The target was an excisionase family DNA-binding domain-containing protein from Bacteroidales, and the sequence used may represent only one domain of it.

Target sequence: MLNEEVLKIVLNDKTFGQREAATIVGGRGRLFRLVGSGAIRAEKKPANRQNGRWYCNAFDVLKHAALK

Starting antibody Fv: VH: EVQLQQSGAELARPGASVKLSCKASGYTFTDYDMQWVKQRPGQGLEWIGAIDLEDGFTRYIQNFKGKATLTADKSSSTAYMQLSSLASEDSAVYYCAREEFYGRRIALDYWGQGTSVTVSS VL: DIVMTQSPASLSMAIGEKVTIRCITSTDISKYLNWYQQKPGEPPKLLISEASKLQPGVPSRFSSSGYGTDFVFTIENMLSEDVADYYCLQTFGYPDTFGGGTKLEIK

Structure prediction before any mutation:
């Protein structure tokens, strides 16, 4: 469960989509504030499309999880 | 022209279920999320939940978990909301609305005309 | 849940007067506040997104400002077609929450 170094390596290779990431961090606006500040690494795919889908780094998203 | 066409009014008995539909046209269905909003007669707006139309991920407000089920059919560009175990407090107008989602812009830019659900004893 | 305190709950204004509606949030929501207009028998219509960005086709007499917890919506020179219910909505934190609404009427 809690080998942090292995978890960090694995999660840095994974992403969450924007809806799931927003659920984990507790809000859509909260997600995009964190993305905008660089606290959550993310990219839009395809980048040149206005409604492209955002993919957020899983380690960063989980680091900012908002537990109730 | 972007349009969201909702199904017709529903009259139901307590304990029944209804399935509301929201047919989208004028845009690429899977490029936007679909949201659902409740408005009781003479009252304000209450957010129910959302579905990501590309991968089917859903989220609900706590009060609607187990009450509402959001689904979609990509081939017909139609989103659905099923309401189960109907009670008098479920009598309301229900709207679908699409989410404009450009990074930091999060807004419900187009709305359906609403579907009235009446639960009568 | 993020509580949205919208005031006033109702307002009667004469044609040509300035309308002011406030929305106060229980926590900092950055710029993630939207304003909607709803006329009787119609769905809500988005007027303003990101606290201050007017939607295409919305008259310039509508405006809004604010950031964080305190937001103000304004109609300069009220017209009869502005009779409606107005709502703020936050999309910063789940669940999304609406203000209680403001019923705007002609005096």
């Amino acid at each position: 469960m809690l080998n942090e170094e292995v978890l960090k390596i694995v999660l840095n290779d994974k992403t969450f989509g924007q809806r799931e990431a927003a659920t984990i961090v507790g809000g859509r606006g909260r997600l995009f504030r964190l993305v905008g500040s660089g606290a959550i690494r993310a990219e839009k795919k395809p980048a040149n499309r206005q409604n492209g889908r955002w993919y957020c780094n899983a380690f960063d998203v989980l680091k900012h999880a908002a537990l109730k | 022209e972007v349009q969201l066409q909702q199904s017709g009014a529903e009259l139901a008995r307590p304990g029944a279920s209804v399935k509301l539909s929201c047919k989208a046209s004028g845009y690429t269905f899977t490029d936007y999320d679909m949201q659902w909003v409740k408005q009781r007669p003479g009252q304000g707006l209450e957010w129910i939940g959302a579905i990501d139309l590309e991968d089917g991920f859903t989220r609900y407000i706590q009060n609607f978990k187990g009450k509402a089920t959001l689904t979609a059919d990509k081939s017909s560009s139609t989103a659905y909301m099923q309401l189960s175990s109907l009670a008098s407090e479920d009598s309301a107008v229900y709207y679908c609305a699409r989410e404009e989602f450009y990074g930091r812009r999060i807004a419900l830019d187009y709305w359906g005309q609403g579907t009235s659900v009446t639960v009568s004893s | 849940d993020i509580v949205m305190t919208q005031s006033p709950a109702s307002l009667s204004m004469a044609i040509g007067e300035k309308v002011t509606i406030r929305c106060i949030t229980s926590t900092d929501i950055s710029k993630y506040l939207n304003w909607y207009q709803q006329k009787p028998g119609e769905p809500p219509k988005l007027l303003i997104s990101e606290a201050s960005k007017l939607q295409p086709g919305v008259p310039s007499r509508f405006s809004s400002s604010g950031y964080g917890t305190d937001f103000v919506f304004t109609i300069e020179n009220m017209l009869s077609e502005d009779v409606a219910d107005y709502y703020c909505l936050q999309t910063f934190g789940y669940p999304d929450t609406f203000g209680g609404g403001t019923k705007l009427e002609i005096k």

The site spanned helical segments around Arg19 and Phe32, the glycine-containing loop between them, and neighbouring strands and a loop from Lys44 to Trp54. Binder residues are marked HC (heavy chain) or LC (light chain), and unmarked residues belong to the target. Numbering is sequential along each chain and follows no antibody scheme. All structures and binding outcomes described here were computed, and none came from an assay.

## Trial 1: HC Tyr32 and LC Phe92

The first trial changed HC tyrosine 32 to glutamine and LC phenylalanine 92 to tryptophan. HC Tyr32 had rested against Asn51, while LC Phe92 had lain against Gly29, Arg30 and Arg33 and formed backbone hydrogen bonds with Gly29 and Arg30. The prediction for the pair was that binding was sharply down. The variant could not be placed reliably on the target, and neither mutation could be blamed individually.

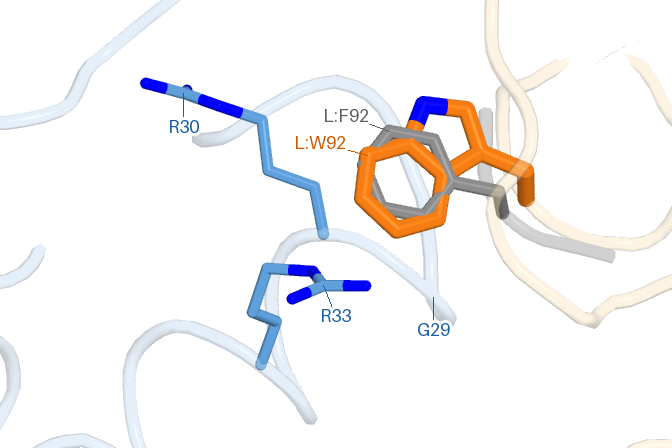
LC phenylalanine 92 to tryptophan beside Gly29, Arg30 and Arg33, with the old side chain gray, the new one orange and target residues blue. Each close-up shows one of several predicted models, with close polar atoms joined by dashes; the discussion ignores those that don't recur across predictions.

## Trial 2: LC Asp96

LC aspartate 96 to glycine removed a CDR-L3 carboxylate that had formed a salt bridge with Arg28. The model expected binding to fall steeply. No dependable binding arrangement emerged, suggesting that Arg28 needed this acidic partner even with HC Glu99 also present.

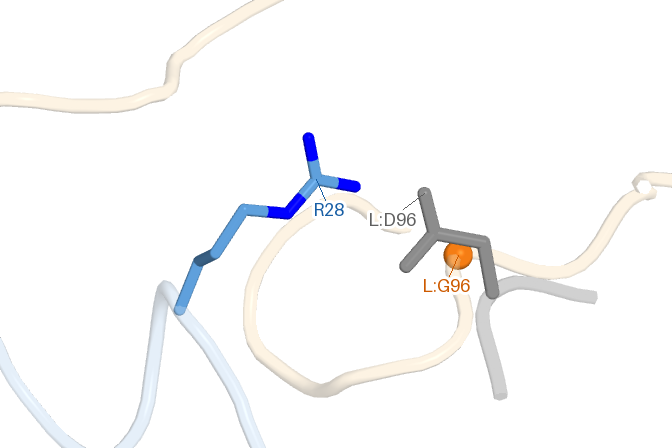
LC aspartate 96 to glycine, overlaid on the earlier pose beside Arg28.

## Trial 3: LC Tyr94

LC tyrosine 94 to serine altered a residue that had covered Ala22, Thr23, Gly26, Gly27 and Arg28, with a backbone hydrogen bond to Gly26. The change left the Fv a weaker predicted binder, with an uncertain placement. Glycines expose the main chain to flat rings, and serine was probably too small to cover that surface.

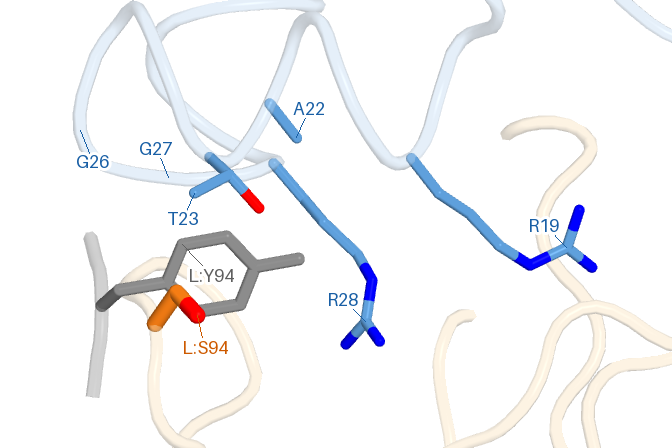
LC tyrosine 94 to serine, with Arg19, Ala22, Thr23, Gly26, Gly27 and Arg28.

## Trial 4: LC Phe92

LC phenylalanine 92 to glycine removed the ring lying against Gly29, Arg30 and Arg33. The mutation severely compromised predicted affinity, and no convincing complex was obtained. Glycine can still make backbone hydrogen bonds, so the ring itself appeared to matter, whether as a contact surface or as a brace for CDR-L3.

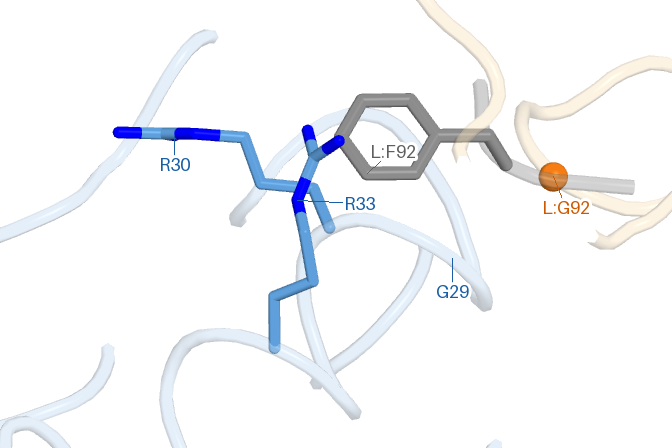
LC phenylalanine 92 to glycine beside Gly29, Arg30 and Arg33.

## Trial 5: HC Phe101

HC phenylalanine 101 to glutamate placed an acid where a CDR-H3 ring had touched Gln18. There was reason to expect that this made binding much weaker. The model settled on no clear pose. Although the target was rich in arginine, a charge apparently could not replace a large nonpolar surface here.

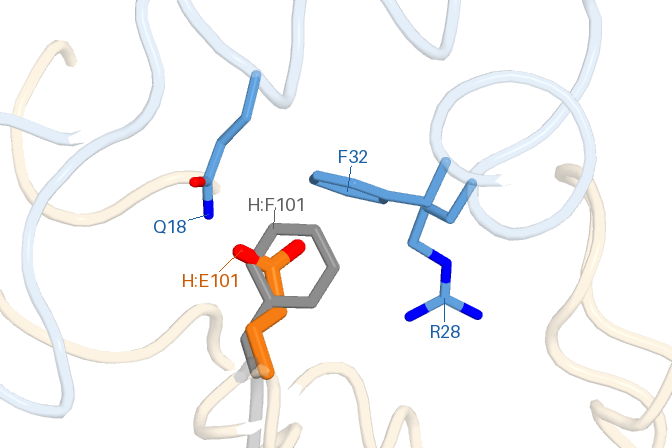
HC phenylalanine 101 to glutamate, overlaid on the earlier pose with Gln18, Arg28 and Phe32.

## Trial 6: HC Arg104

HC arginine 104 to histidine shortened a CDR-H3 side chain that had leaned on Phe32. By prediction, this probably left the Fv binding more tightly, and the variant replaced the starting design as the running best. HC His104 made no consistent target contact, and the salt bridge from HC Glu54 to Arg53 disappeared, so the contacts did not explain the gain. Removing a positive charge near a basic surface may have eased repulsion.

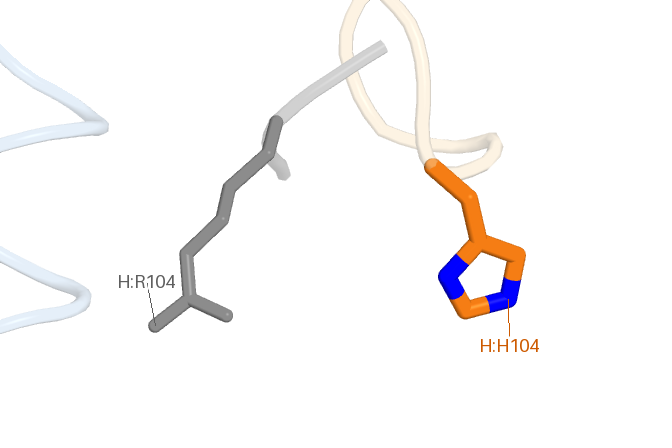
HC arginine 104 to histidine, with the old binder overlaid on the new pose and no target residue near enough to draw.

## Trial 7: HC Glu99

HC glutamate 99 to aspartate trimmed one methylene from a residue that had both pressed against Arg28 and paired with its charge. The computed call was that binding was up, and the mutation joined HC His104 in the running best.

HC Asp99 kept the salt bridge, though not the packing. Elsewhere, HC Asp52 and HC Asp55 took over from HC Asp33 in pairing with Arg19, HC Glu54 regained Arg53, and HC Tyr102 left Gln50 and Asn51. The shorter acid may have held Arg28 while letting the surrounding loops settle more favourably.

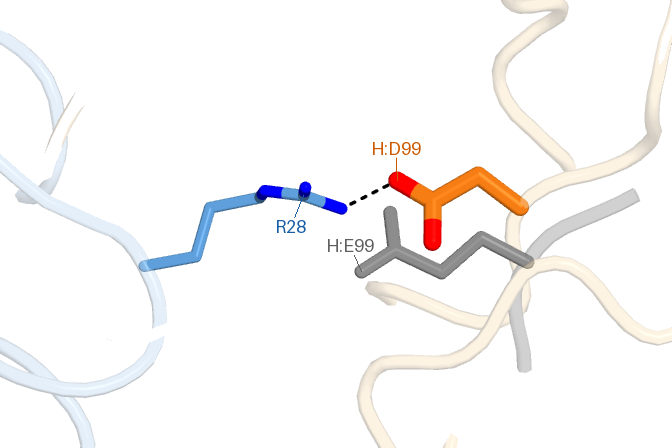
HC glutamate 99 to aspartate beside Arg28.

## Trial 8: LC Phe92

LC phenylalanine 92 to lysine replaced the ring against Gly29, Arg30 and Arg33, at a position whose backbone now also bonded to Arg28. The model expected binding to drop substantially and found no trustworthy pose. As with glycine, the loss of the ring was the likely cause, perhaps compounded by a positive charge among arginines.

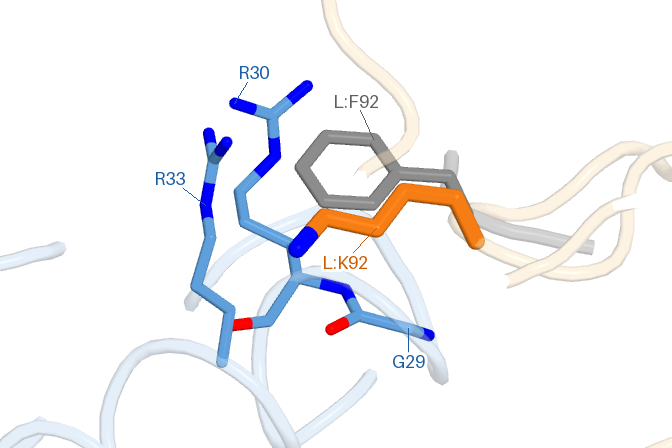
LC phenylalanine 92 to lysine, overlaid on the earlier pose with Gly29, Arg30 and Arg33.

## Trial 9: HC Asp55 and HC Phe101

This trial combined HC aspartate 55 to lysine with HC phenylalanine 101 to tryptophan. HC Asp55 had paired with Arg19. HC Phe101 by now nestled among Gln18, Arg19, Ala22, Arg28 and Phe32, with a backbone hydrogen bond to Gln18. The pair left the Fv about an equally good predicted binder and was not carried forward.

HC Trp101 touched the same residues without the hydrogen bond, and HC Lys55 formed a salt bridge with Glu20. HC Asp33 returned to Arg19, while HC Asp31 replaced HC Asp52 at Arg53. The pocket seemed to accept another aromatic residue, although opposing effects of the mutations could have cancelled.

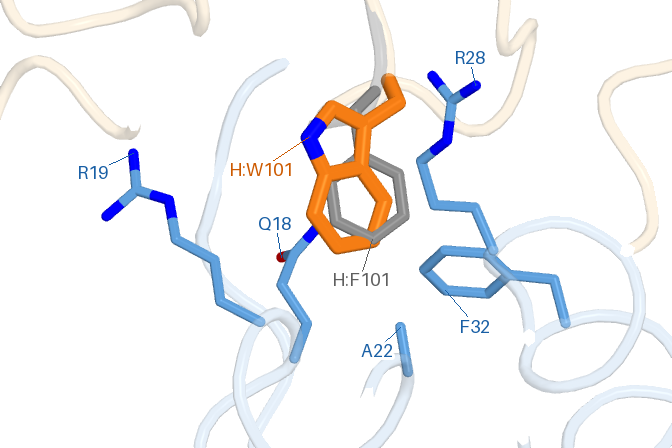
HC phenylalanine 101 to tryptophan among Gln18, Arg19, Ala22, Arg28 and Phe32.

## Trial 10: HC Asp52

HC aspartate 52 to lysine reversed the charge of a CDR-H2 residue that had lain against Arg19 and formed salt bridges with it and Arg53. The mutation badly compromised modelled affinity, leaving the binding arrangement unresolved. A lysine between these arginines presumably turned attraction into repulsion.

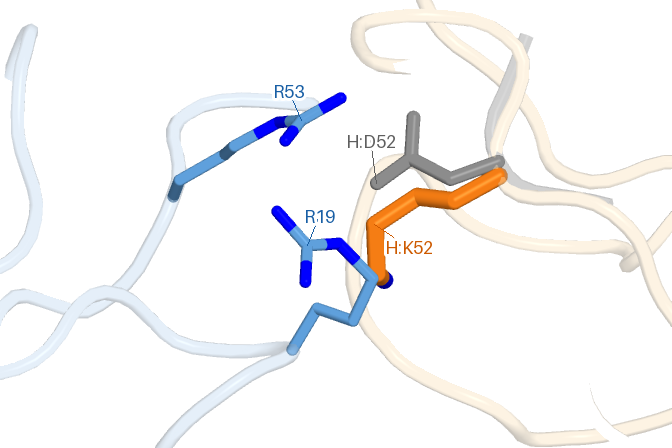
HC aspartate 52 to lysine, overlaid on the earlier pose with Arg19 and Arg53.

## Trial 11: HC Phe101

HC phenylalanine 101 to aspartate put a short acid into the pocket lined by Gln18, Arg19, Ala22, Arg28 and Phe32. There were grounds to expect far weaker binding. No credible pose was found, as with glutamate. Set beside the tryptophan variant, these results suggested that the pocket called for aromatic bulk.

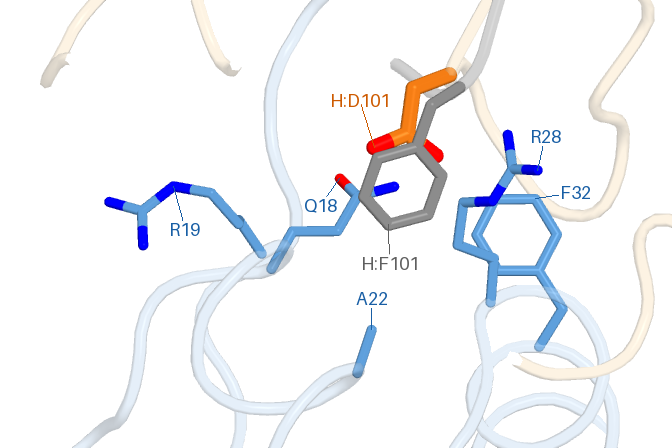
HC phenylalanine 101 to aspartate, overlaid on the earlier pose with Gln18, Arg19, Ala22, Arg28 and Phe32.

## Trial 12: HC Asp99

HC aspartate 99 to tyrosine exchanged an acidic partner of Arg28 for a neutral ring. According to the model, this probably left the Fv binding much less tightly. Its position on the target became uncertain. Since glutamate and aspartate had each supported the salt bridge, lost charge, excess bulk or both were the likely explanation.

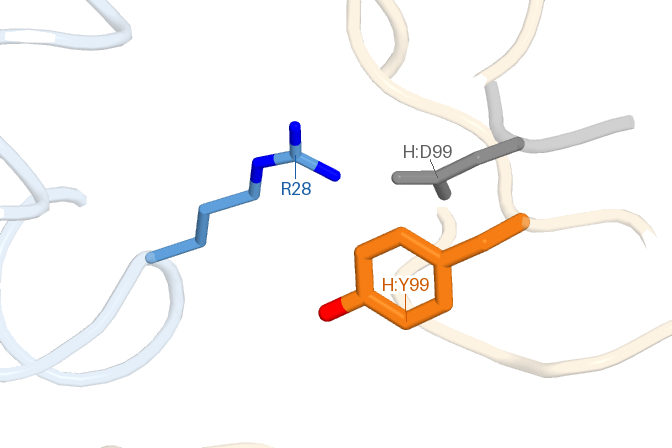
HC aspartate 99 to tyrosine beside Arg28.

## Trial 13: HC Tyr102 and LC Tyr94

HC tyrosine 102 to lysine was made together with LC tyrosine 94 to histidine. HC Tyr102 had contacted Gln18 and Arg53, and LC Tyr94 had covered Ala22, Thr23 and Gly26 to Arg28. The computed verdict was that binding was down by a wide margin.

HC Lys102 only grazed Phe32 and Trp54, and LC His94 retained just the backbone hydrogen bond to Gly26. HC Tyr32 lost a hydrogen bond to Asn51, and HC Asp55 its salt bridge with Arg19. Reduced aromatic packing and an added positive charge could each have contributed, but their effects could not be separated.

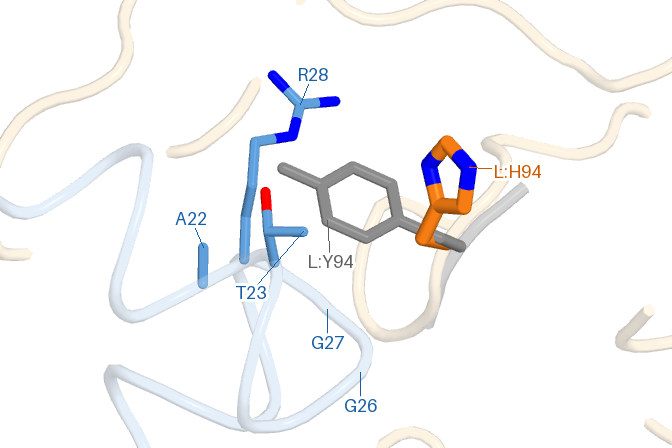
LC tyrosine 94 to histidine, with Ala22, Thr23, Gly26, Gly27 and Arg28.

## Trial 14: HC Gly103 and HC Ile106

This trial paired HC glycine 103 to aspartate with HC isoleucine 106 to valine. HC Gly103 had only brushed Lys44, Gln50 and Asn51, whereas HC Ile106 had sat against Arg28 and Phe32. The model expected binding to rise, and both mutations entered the running best.

HC Asp103 formed a salt bridge with Lys44, and HC Val106 preserved the isoleucine's contacts. HC Asp33 replaced HC Asp55 at Arg19, HC Phe57 closed onto Thr23 and HC Asp99 onto Arg28, while HC Tyr102 left Gln18 and LC Phe92 lost its backbone bond to Arg28. The new charge pair was a plausible source of the gain, but neither mutation was tested alone.

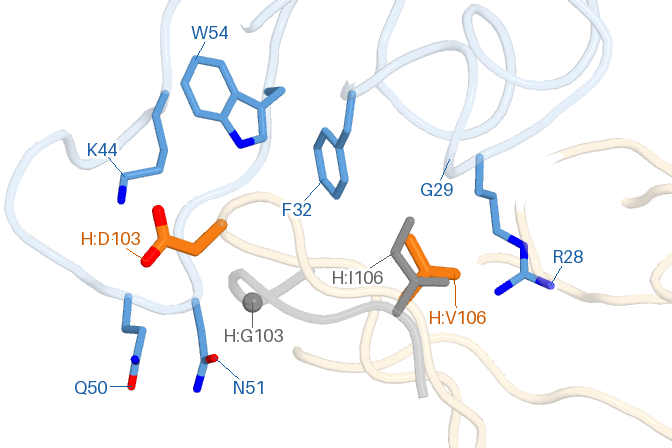
HC glycine 103 to aspartate and HC isoleucine 106 to valine, with target residues including Arg28, Phe32, Lys44, Gln50 and Asn51.

## Trial 15: LC Phe92

LC phenylalanine 92 to asparagine substituted a small amide for the ring on Gly29, Arg30 and Arg33. The change left the Fv a far weaker predicted binder.

The pose shifted, with LC Asn92 touching Gly27 and hydrogen bonding to the Arg28 backbone. HC Arg59 gained a salt bridge with Glu20, but HC Asp33 lost its pairing with Arg19 and HC Phe57 left Thr23. The phenyl ring had probably helped to hold the whole interface in register.

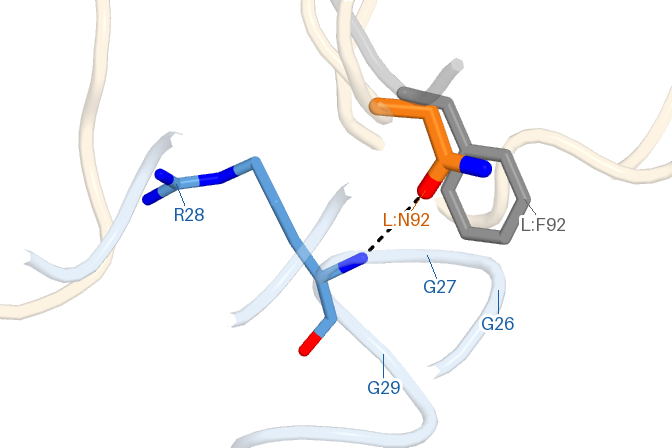
LC phenylalanine 92 to asparagine, with the old binder overlaid on the new pose beside Gly26, Gly27, Arg28 and Gly29.

## Trial 16: HC Phe57

HC phenylalanine 57 to leucine changed a CDR-H2 residue that had rested on Thr23. The mutation essentially spared predicted affinity and was not adopted. HC Leu57 made no lasting target contact, implying that the contact with Thr23 contributed little.

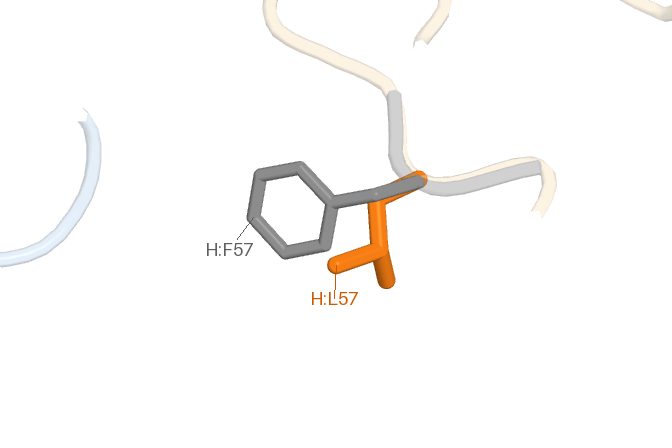
HC phenylalanine 57 to leucine, with the old binder overlaid on the new pose and no target residue within drawing range.

## The final design and the target's preferences

The best design overall came from trial 14 and carried HC Asp99, HC Asp103, HC His104 and HC Val106, all in CDR-H3. It was predicted to bind far better than the starting Fv, although its interface was modelled with only moderate confidence. In that model, HC His104 did touch Phe32.

Final Fv: VH: EVQLQQSGAELARPGASVKLSCKASGYTFTDYDMQWVKQRPGQGLEWIGAIDLEDGFTRYIQNFKGKATLTADKSSSTAYMQLSSLASEDSAVYYCARDEFYDHRVALDYWGQGTSVTVSS VL: DIVMTQSPASLSMAIGEKVTIRCITSTDISKYLNWYQQKPGEPPKLLISEASKLQPGVPSRFSSSGYGTDFVFTIENMLSEDVADYYCLQTFGYPDTFGGGTKLEIK

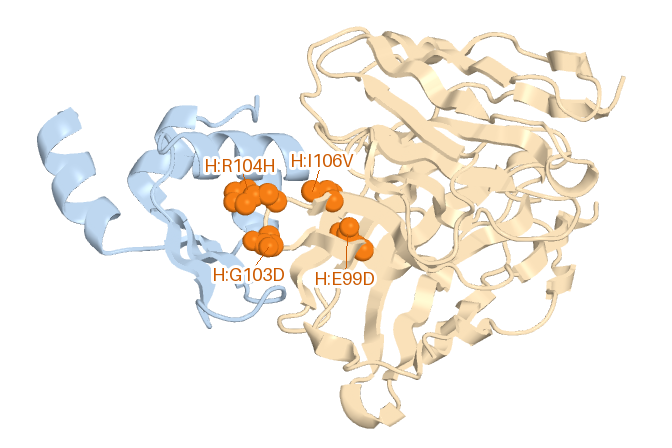
The final complex, with the target pale blue, the binder pale orange and side chains that differ from the start as orange spheres.

The predictions favoured acids facing the target's basic residues. Arg28 called for both LC Asp96 and an acid at HC position 99, preferably aspartate, and Arg19 for HC Asp52 nearby. HC Asp103 at Lys44 and a small hydrophobic residue at HC position 106 were supported only as a pair.

They also favoured aromatic residues at LC Phe92 against Gly29, Arg30 and Arg33, at LC Tyr94 over the Gly26 loop, and at HC position 101 in the pocket between Gln18 and Phe32. HC position 57 was more permissive, and histidine was preferred to arginine at HC position 104. The changes to avoid were removing the acids at Arg28, placing lysine among the arginines, and replacing these key rings with small or charged side chains, even acidic ones.